# Fitting an antibody to a RelE/ParE family toxin

A tyrosine sits on one helix of our target, with two glutamates about a turn further along. The target is a bacterial RelE/ParE family toxin from a type II toxin-antitoxin system, and the binder is an antibody Fv. A computer model supplies every structure and every effect of a sequence change described here, and none has been measured.

Target sequence: MLRWLDAALADLRAIKKYIAEENPDAARRVIASIRSETNILLNQSTIGRVGRIADTRELVMSQYPYIVAYRELNGEVQILAVVHTSRRWPEQLAKTKK

Starting antibody: VH: QVQLKQSGPGLVQPSQSLSITCTVSGFSATLGEFHWVRQSPGKGLEWLGVIFRDGSTDYNTPFTSRLSINKDNSKSQVFFKMNSLQSNDTAIYYCARYGSRYSAALGYWGQGTLVTVSA VL: DILLTQSPVILSVSPGERVSFSCRASQSIYRRLHWYQQRTNGSPRLLIKYATTLVDGIPSRFSGSGSGTDFTLSINSVESEDIADYYCQQMLYPPLTFGAGTKLELK

Folding the sequences together gives this model.
């Protein structure tokens, strides 16, 4: 089971809006790529590296400059954030519940 | 198409401040992320910091106390200021931007500003 | 910080030769490695992004390979206009870091 928490969905919307100002088609492709690549976690929840924040893992996007932060809690993979590779890691990820 | 043109002083006295303006052309209304990088014979290419679309900044640790990056979207300008210059701050200073908003590769670079801090 | 180590410091070649530039990262950076060319008195010029992707407008004699910690830039037949310094750069985590460069010079 894989669930996108509200903060992660907000991250996706912000990414889409930012890219779409320059290239709407690229924005759609980037979002689709992030969602598609993240689906690997349904079957391989440990494929991401151990995260910089305790009890999290990080999935590094192969084609675009994003890192997906996630955790496994009670048999559910929870997507916590989508962070641009140039930003410092948000310290409040561990507090995100939904 | 997108071009970054830099201005600012070439010769600076010790302990003075450095200011460089990067003017962006061929670009639509809202400035994205802009990086500053310097190049010196002793340390090569060195990342100084970034200003994000929302105006927030992140600076490389050695520079956090004396570096300030700002922008003015209406003028398509990014401003770099560094205080308390020393002779080892002599370098070519560049502004740079990603090739696209979905790439993290610096595809556009200014022409560079040679800054010499007299000994 | 992620350290990038480039080798060799200088490559001396004749036109038409194949050359390779090495960049090694202090930890896995996946494919988050970019290559730049810098000619005398010029600004850095992006050649390869994400380890292997040739940037539009860059001659096809340039190619990149590698992932993880070991990366290679190659020119399969060097031309005189390729005489420059070459840098690798990582964009996995800030601070952004560059290698020290490899100088390509003519024998």

The site runs from that helix (Y18, I19, E21, E22) across a strand and loop (V60 to P65) to a loop ending in two arginines (T85 to R88). Antibody residues always carry VH or VL, and bare residue names belong to the target. Numbering is sequential along each chain, not a standard antibody scheme. Each candidate is compared with the parent sequence, the best design so far.

## 1. VH R53H/S56D/R101L

VH R53 in CDR-H2 and VH R101 in CDR-H3 both lie against Y18 and form salt bridges with E21. VH R101 also touches I19 and E22 and hydrogen-bonds to the helix. VH S56 only grazes R87.

The predicted change in binding is a clear increase, and this candidate becomes the parent sequence. Both bridges to E21 disappear, but VH H53 keeps Y18, and VH L101 keeps Y18, I19 and its backbone hydrogen bond to E22. VH D56 pairs with R87 and R88, while VH L31 and VH G32 pick up contacts with the helix. Leucine may suit the helix's nonpolar face and aspartate the basic loop, though the credit cannot be divided.

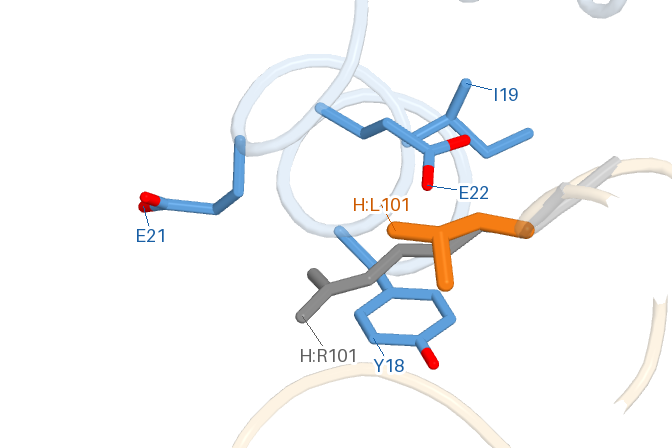
VH R101L beside Y18, I19, E21 and E22, with the old side chain in gray, the new one in orange and target residues in blue. Throughout, dashed lines are the polar contacts of just the one model drawn; the text goes by what most predictions agree on, which may be fewer bonds.

## 2. VH F52L/L101P and VL T53N

VH F52 in CDR-H2 rests against S86 and R87, and VH L101 covers Y18, I19 and E22. VL T53 in CDR-L2 has no lasting contact.

Bottom line: much poorer predicted binding. VH L52 loses S86, and VL N53 still stays off the target. VH P101 keeps its neighbors but loses the backbone hydrogen bond to E22. Proline has no amide hydrogen and restricts the backbone, which may unsettle the loop. VH L31 and VH G32 also let go of Y18.

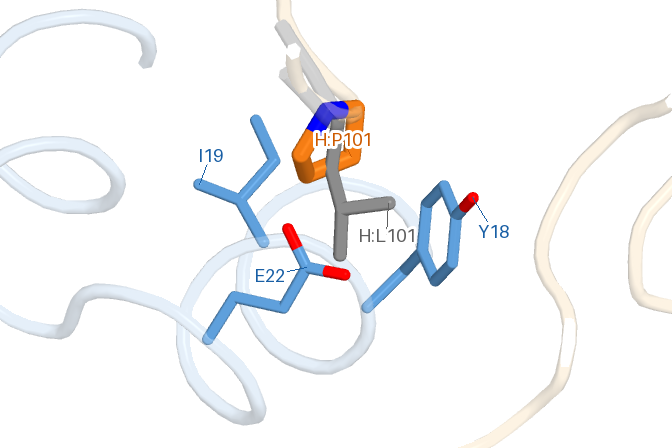
VH L101P beside Y18, I19 and E22.

## 3. VH G32N/F52Y/L101F

VH G32 in CDR-H1 hydrogen-bonds to Y18 through its backbone. VH F52 contacts S86 and R87, and VH L101 lies along the helix.

Per the model, this trio probably impairs recognition severely. VH F101 retains the leucine's contacts, but VH N32 only brushes Y18, and VH Y52 loses S86. The hydrogen bond from VH E33 to Y18 and the bridge from VH D56 to R87 also go. Three larger side chains may be more than this fit can absorb.

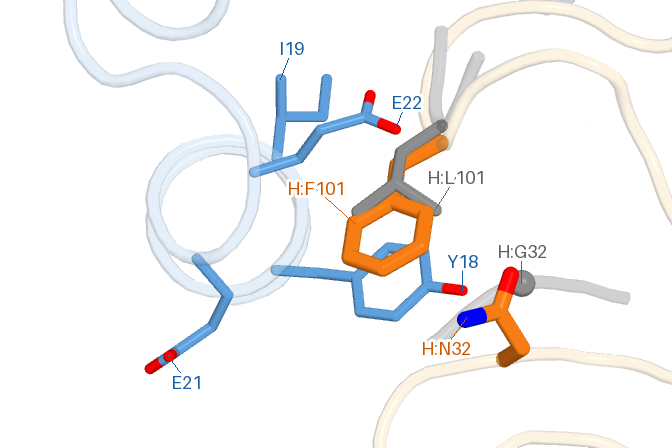
VH L101F and VH G32N beside Y18, I19, E21 and E22.

## 4. VH Y98W and VL Y30F/L92V

VH Y98 in CDR-H3 touches H84 and hydrogen-bonds to S86. VL Y30 in CDR-L1 meets R49 and V60. VL L92 in CDR-L3 touches V60, and its backbone bonds to T85.

Here's what these substitutions do in the model: they lower affinity sharply. VH W98 loses the bond to S86, VL F30 loses R49, and the shorter VL V92 makes only glancing contact with I67 and T85. The backbone bond from VL M91 to T85 goes too, suggesting a looser hold on that loop.

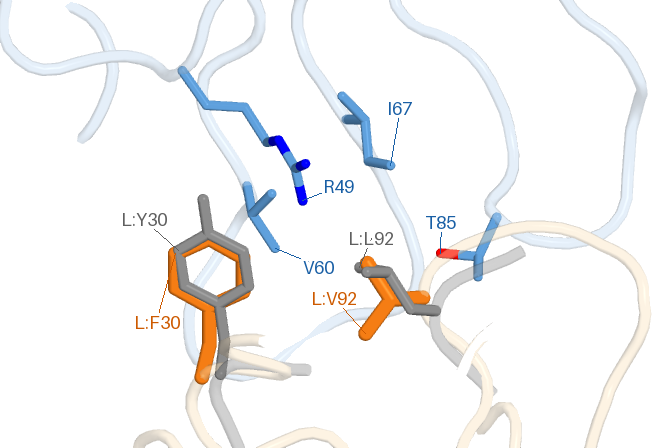
VL L92V and VL Y30F beside R49, V60, I67 and T85.

## 5. VL Y93A

VL Y93 in CDR-L3 lays its ring against R49 and R52.

The computed change in binding is a large decrease. VL A93 reaches neither arginine, VL Y30 loses R49, and the backbone bonds from VL M91 and VL L92 to T85 both vanish. Aromatic rings make good partners for arginine side chains, and this one probably also holds CDR-L3 in position.

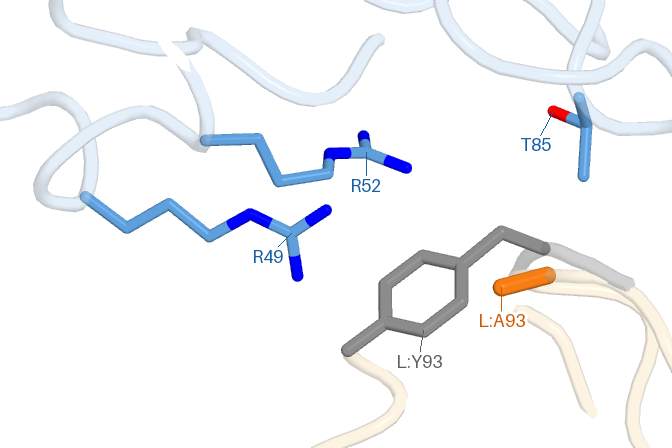
VL Y93A beside R49, R52 and T85.

## 6. VL R32Q

VL R32 in CDR-L1 hydrogen-bonds to T85 and to the backbone of M61, Y64 and Y66, and it leans on P65.

The bottom line is plainly improved predicted binding, so VL Q32 joins the parent sequence. Glutamine keeps the bonds to M61 and Y64 and adds contact with V60, giving up the rest. VL L92 loses its bond to T85, but VL R31 now meets S62, VL Y50 meets Q63, and VH Y98 settles against S86. A neutral amide may satisfy the target's backbone without the cost of burying a positive charge.

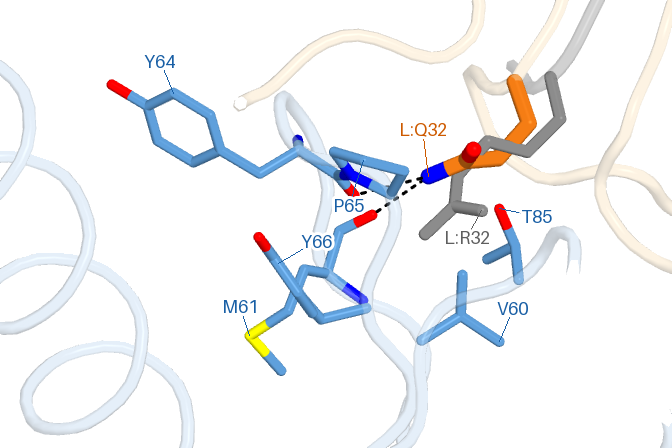
VL R32Q beside V60, M61, Y64, P65, Y66 and T85.

## 7. VH D54E/R97L and VL Y93G

VH D54 forms a salt bridge with R87, and VH R97 forms one with E22. VL Y93 now hydrogen-bonds to R49 and lies against R52 and I67.

According to the model, recognition probably suffers badly. The complex cannot be placed with confidence, so there are no new contacts to read. Losing the VL Y93 ring was already costly in candidate 5 and may be enough here, though the VH substitutions could contribute.

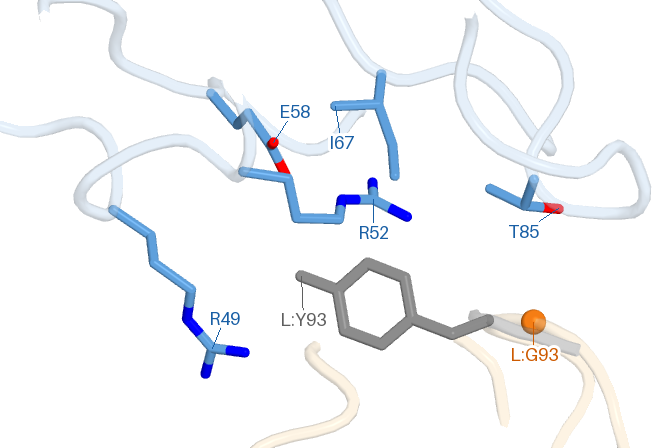
VL Y93G, laid onto the parent sequence's pose, beside R49, R52, E58, I67 and T85.

## 8. VH L31F

VH L31 in CDR-H1 sits against Y18 and E21.

What does this do to predicted affinity? It leaves it about the same, and the parent sequence stays. VH F31 touches the same two residues, so the position seems to have room for a ring without rewarding it.

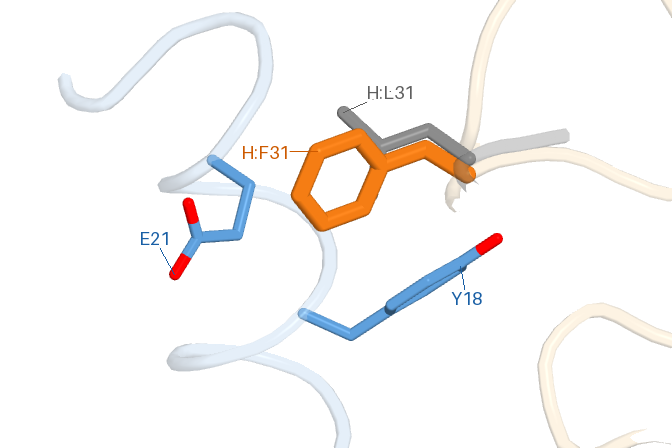
VH L31F beside Y18 and E21.

## 9. VH F52K/S100G/Y102F

VH F52 rests on S86 and R87. In CDR-H3, VH S100 skims E22, and VH Y102 nestles among I19, A26, V30 and Y64.

The predicted change in binding is a steep drop. VH G100 and VH F102 keep their predecessors' contacts. VH K52, however, puts a positive charge beside R87, and both VH D54 and VH D56 lose their bridges to that arginine. Repulsion is the likeliest cause, although it is not tested alone.

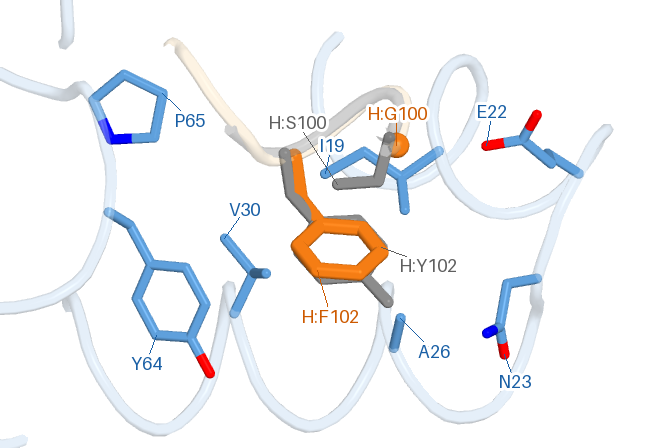
VH Y102F and VH S100G beside I19, E22, N23, A26, V30, Y64 and P65.

## 10. VH Y59F and VL Y30F/L92F

VH Y59 in CDR-H2 has only a faint contact with R88. VL Y30 touches V60, and VL L92 touches V60 and I67.

Bottom line from the model: poorer binding. Both new VL rings keep the old contacts and add R49, and VH F59 stays marginal. Meanwhile VL R31 loses S62 and VL Q32 loses V60. The bulkier VL F92 may displace CDR-L1, but the contacts give no clear explanation.

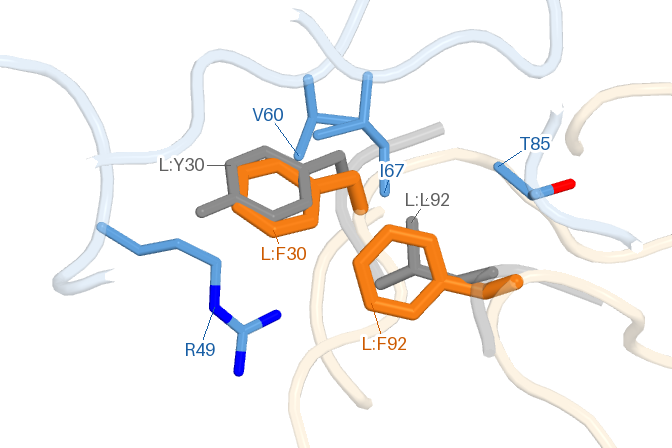
VL L92F and VL Y30F beside R49, V60, I67 and T85.

## 11. VH F52E/D56L/L101M

VH F52 and VH D56 both engage R87, the first by packing and the second by charge. VH L101 covers Y18, I19 and E22.

Per the model, these substitutions probably weaken recognition. VH E52 gains a salt bridge to R87 but loses S86, VH L56 cannot keep the aspartate's bridge, and VH M101 loses I19. The candidate seems to swap one charge pair for another while giving up packing at two places.

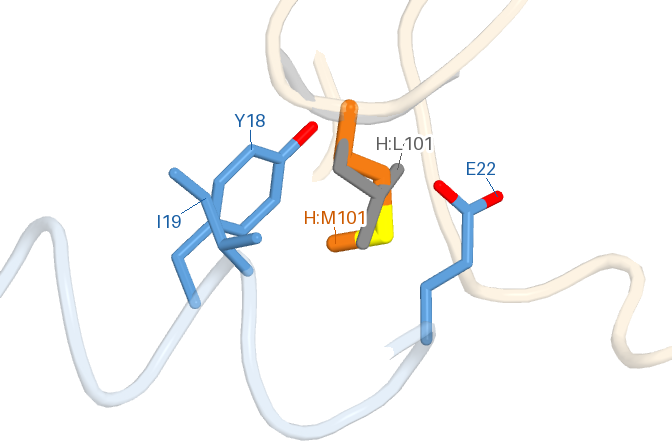
VH L101M beside Y18, I19 and E22.

## 12. VH F27L

VH F27 in CDR-H1 makes no consistent contact with the target.

Here's what the leucine does: it keeps predicted affinity roughly unchanged, and it is not carried forward. VH L27 also stays clear of the target, so this hydrophobic swap probably has little bearing on the interface.

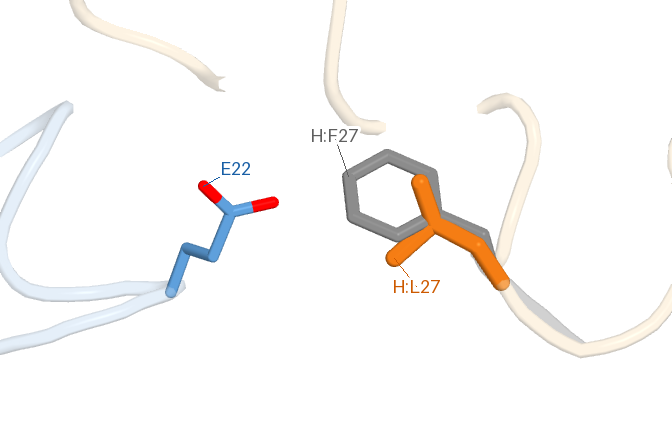
VH F27L, shown with the target's E22.

## 13. VH H53R/L101G and VL R31Q

VH H53 lies against Y18, VH L101 spans Y18, I19 and E22, and VL R31 in CDR-L1 touches S62.

The modelled change in binding is a large decrease. VH R53 regains its bridge to E21 and adds hydrogen bonds to Y18, but VH G101 leaves the helix and VL Q31 nearly leaves S62. VH Y102 trades V30 for N23, and VH D58 loses its bridge to R88. Removing the side chain at VH 101 probably leaves a gap that the new polar contacts cannot make up for.

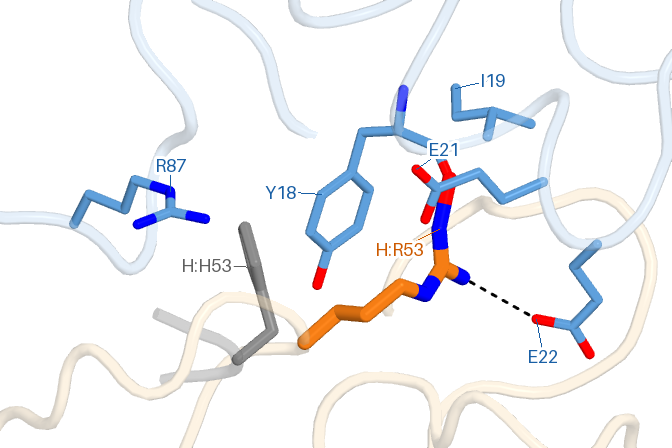
VH H53R beside Y18, I19, E21, E22 and R87.

## 14. VH G32R

VH G32 has no side chain and bonds to Y18 through its backbone.

The bottom line is that predicted binding is essentially unaffected, so the glycine stays. VH R32 forms a salt bridge with E22, but VH R97 and VH L101 lose their bonds to that same glutamate. VH L31 takes over the backbone bond to Y18. A large residue evidently fits here, but it seems only to redistribute existing interactions.

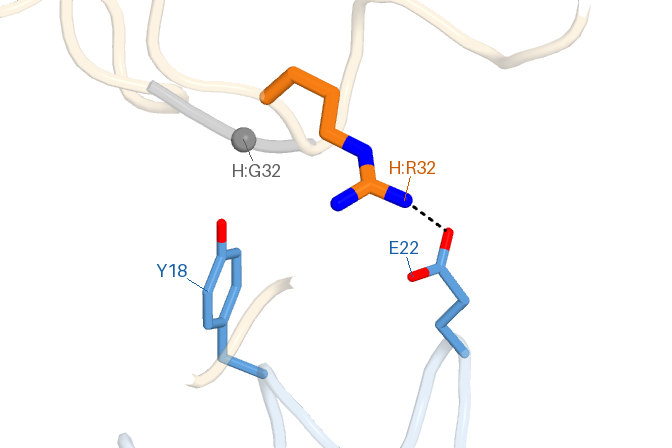
VH G32R beside Y18 and E22.

## 15. VH F52L/Y102L and VL L92I

VH F52 contacts S86 and R87, VH Y102 contacts I19, A26, V30 and Y64, and VL L92 contacts V60 and I67.

In the model, this combination probably impairs recognition. VH L52 keeps both partners this time, but VH L102 no longer reaches V30 and VL I92 loses I67. VH D56 replaces VH D58 in the bridge to R88. The new side chains remain hydrophobic, so the likely problem is reach and shape.

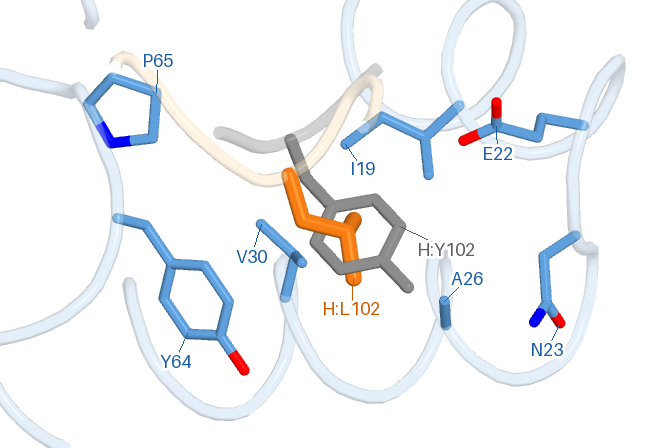
VH Y102L beside I19, E22, N23, A26, V30, Y64 and P65.

## What this target wants from a binder

The best design is candidate 6, which carries VH R53H/S56D/R101L and VL R32Q. It has a confidently modelled interface and is predicted to bind far better than the starting antibody.

Best sequence: VH: QVQLKQSGPGLVQPSQSLSITCTVSGFSATLGEFHWVRQSPGKGLEWLGVIFHDGDTDYNTPFTSRLSINKDNSKSQVFFKMNSLQSNDTAIYYCARYGSLYSAALGYWGQGTLVTVSA VL: DILLTQSPVILSVSPGERVSFSCRASQSIYRQLHWYQQRTNGSPRLLIKYATTLVDGIPSRFSGSGSGTDFTLSINSVESEDIADYYCQQMLYPPLTFGAGTKLELK

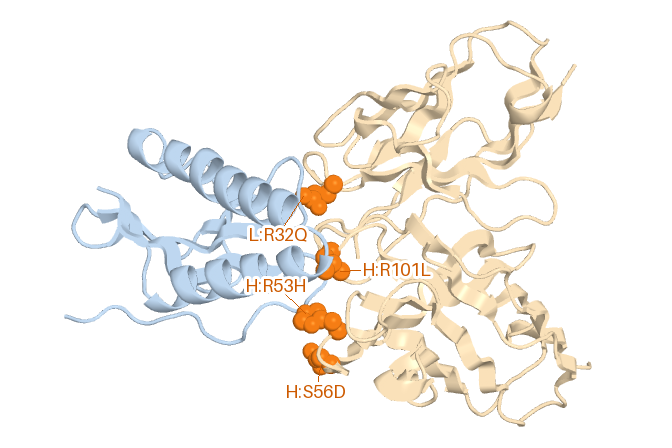
The whole final complex, with the target in pale blue, the antibody in pale orange and the side chains that differ from the start as orange spheres.

The clearest preferences come from single substitutions. The predictions favor tyrosine at VL 93, against R49, R52 and I67, and glutamine over arginine at VL 32, facing the backbone of M61 and Y64. VH 27, 31 and 32 each tolerate a change without benefiting.

The rest is inferred from combined substitutions. On the Y18 helix, the predictions favor leucine at VH 101 and a ring at VH 102 that reaches V30, with VH H53 beside Y18 and VH R97 pairing with E22. Salt bridges to E21 appear dispensable. Around S86 to R88, they favor phenylalanine at VH 52, tyrosine at VH 98 and aspartates at VH 54, 56 and 58. Leucine at VL 92 looks the best fit for V60 and I67.

The changes to avoid, by these predictions, are a small residue at VL 93, proline or glycine at VH 101, and a positive charge beside R87. A new salt bridge or an extra ring seems worth little if it displaces contacts the antibody already has.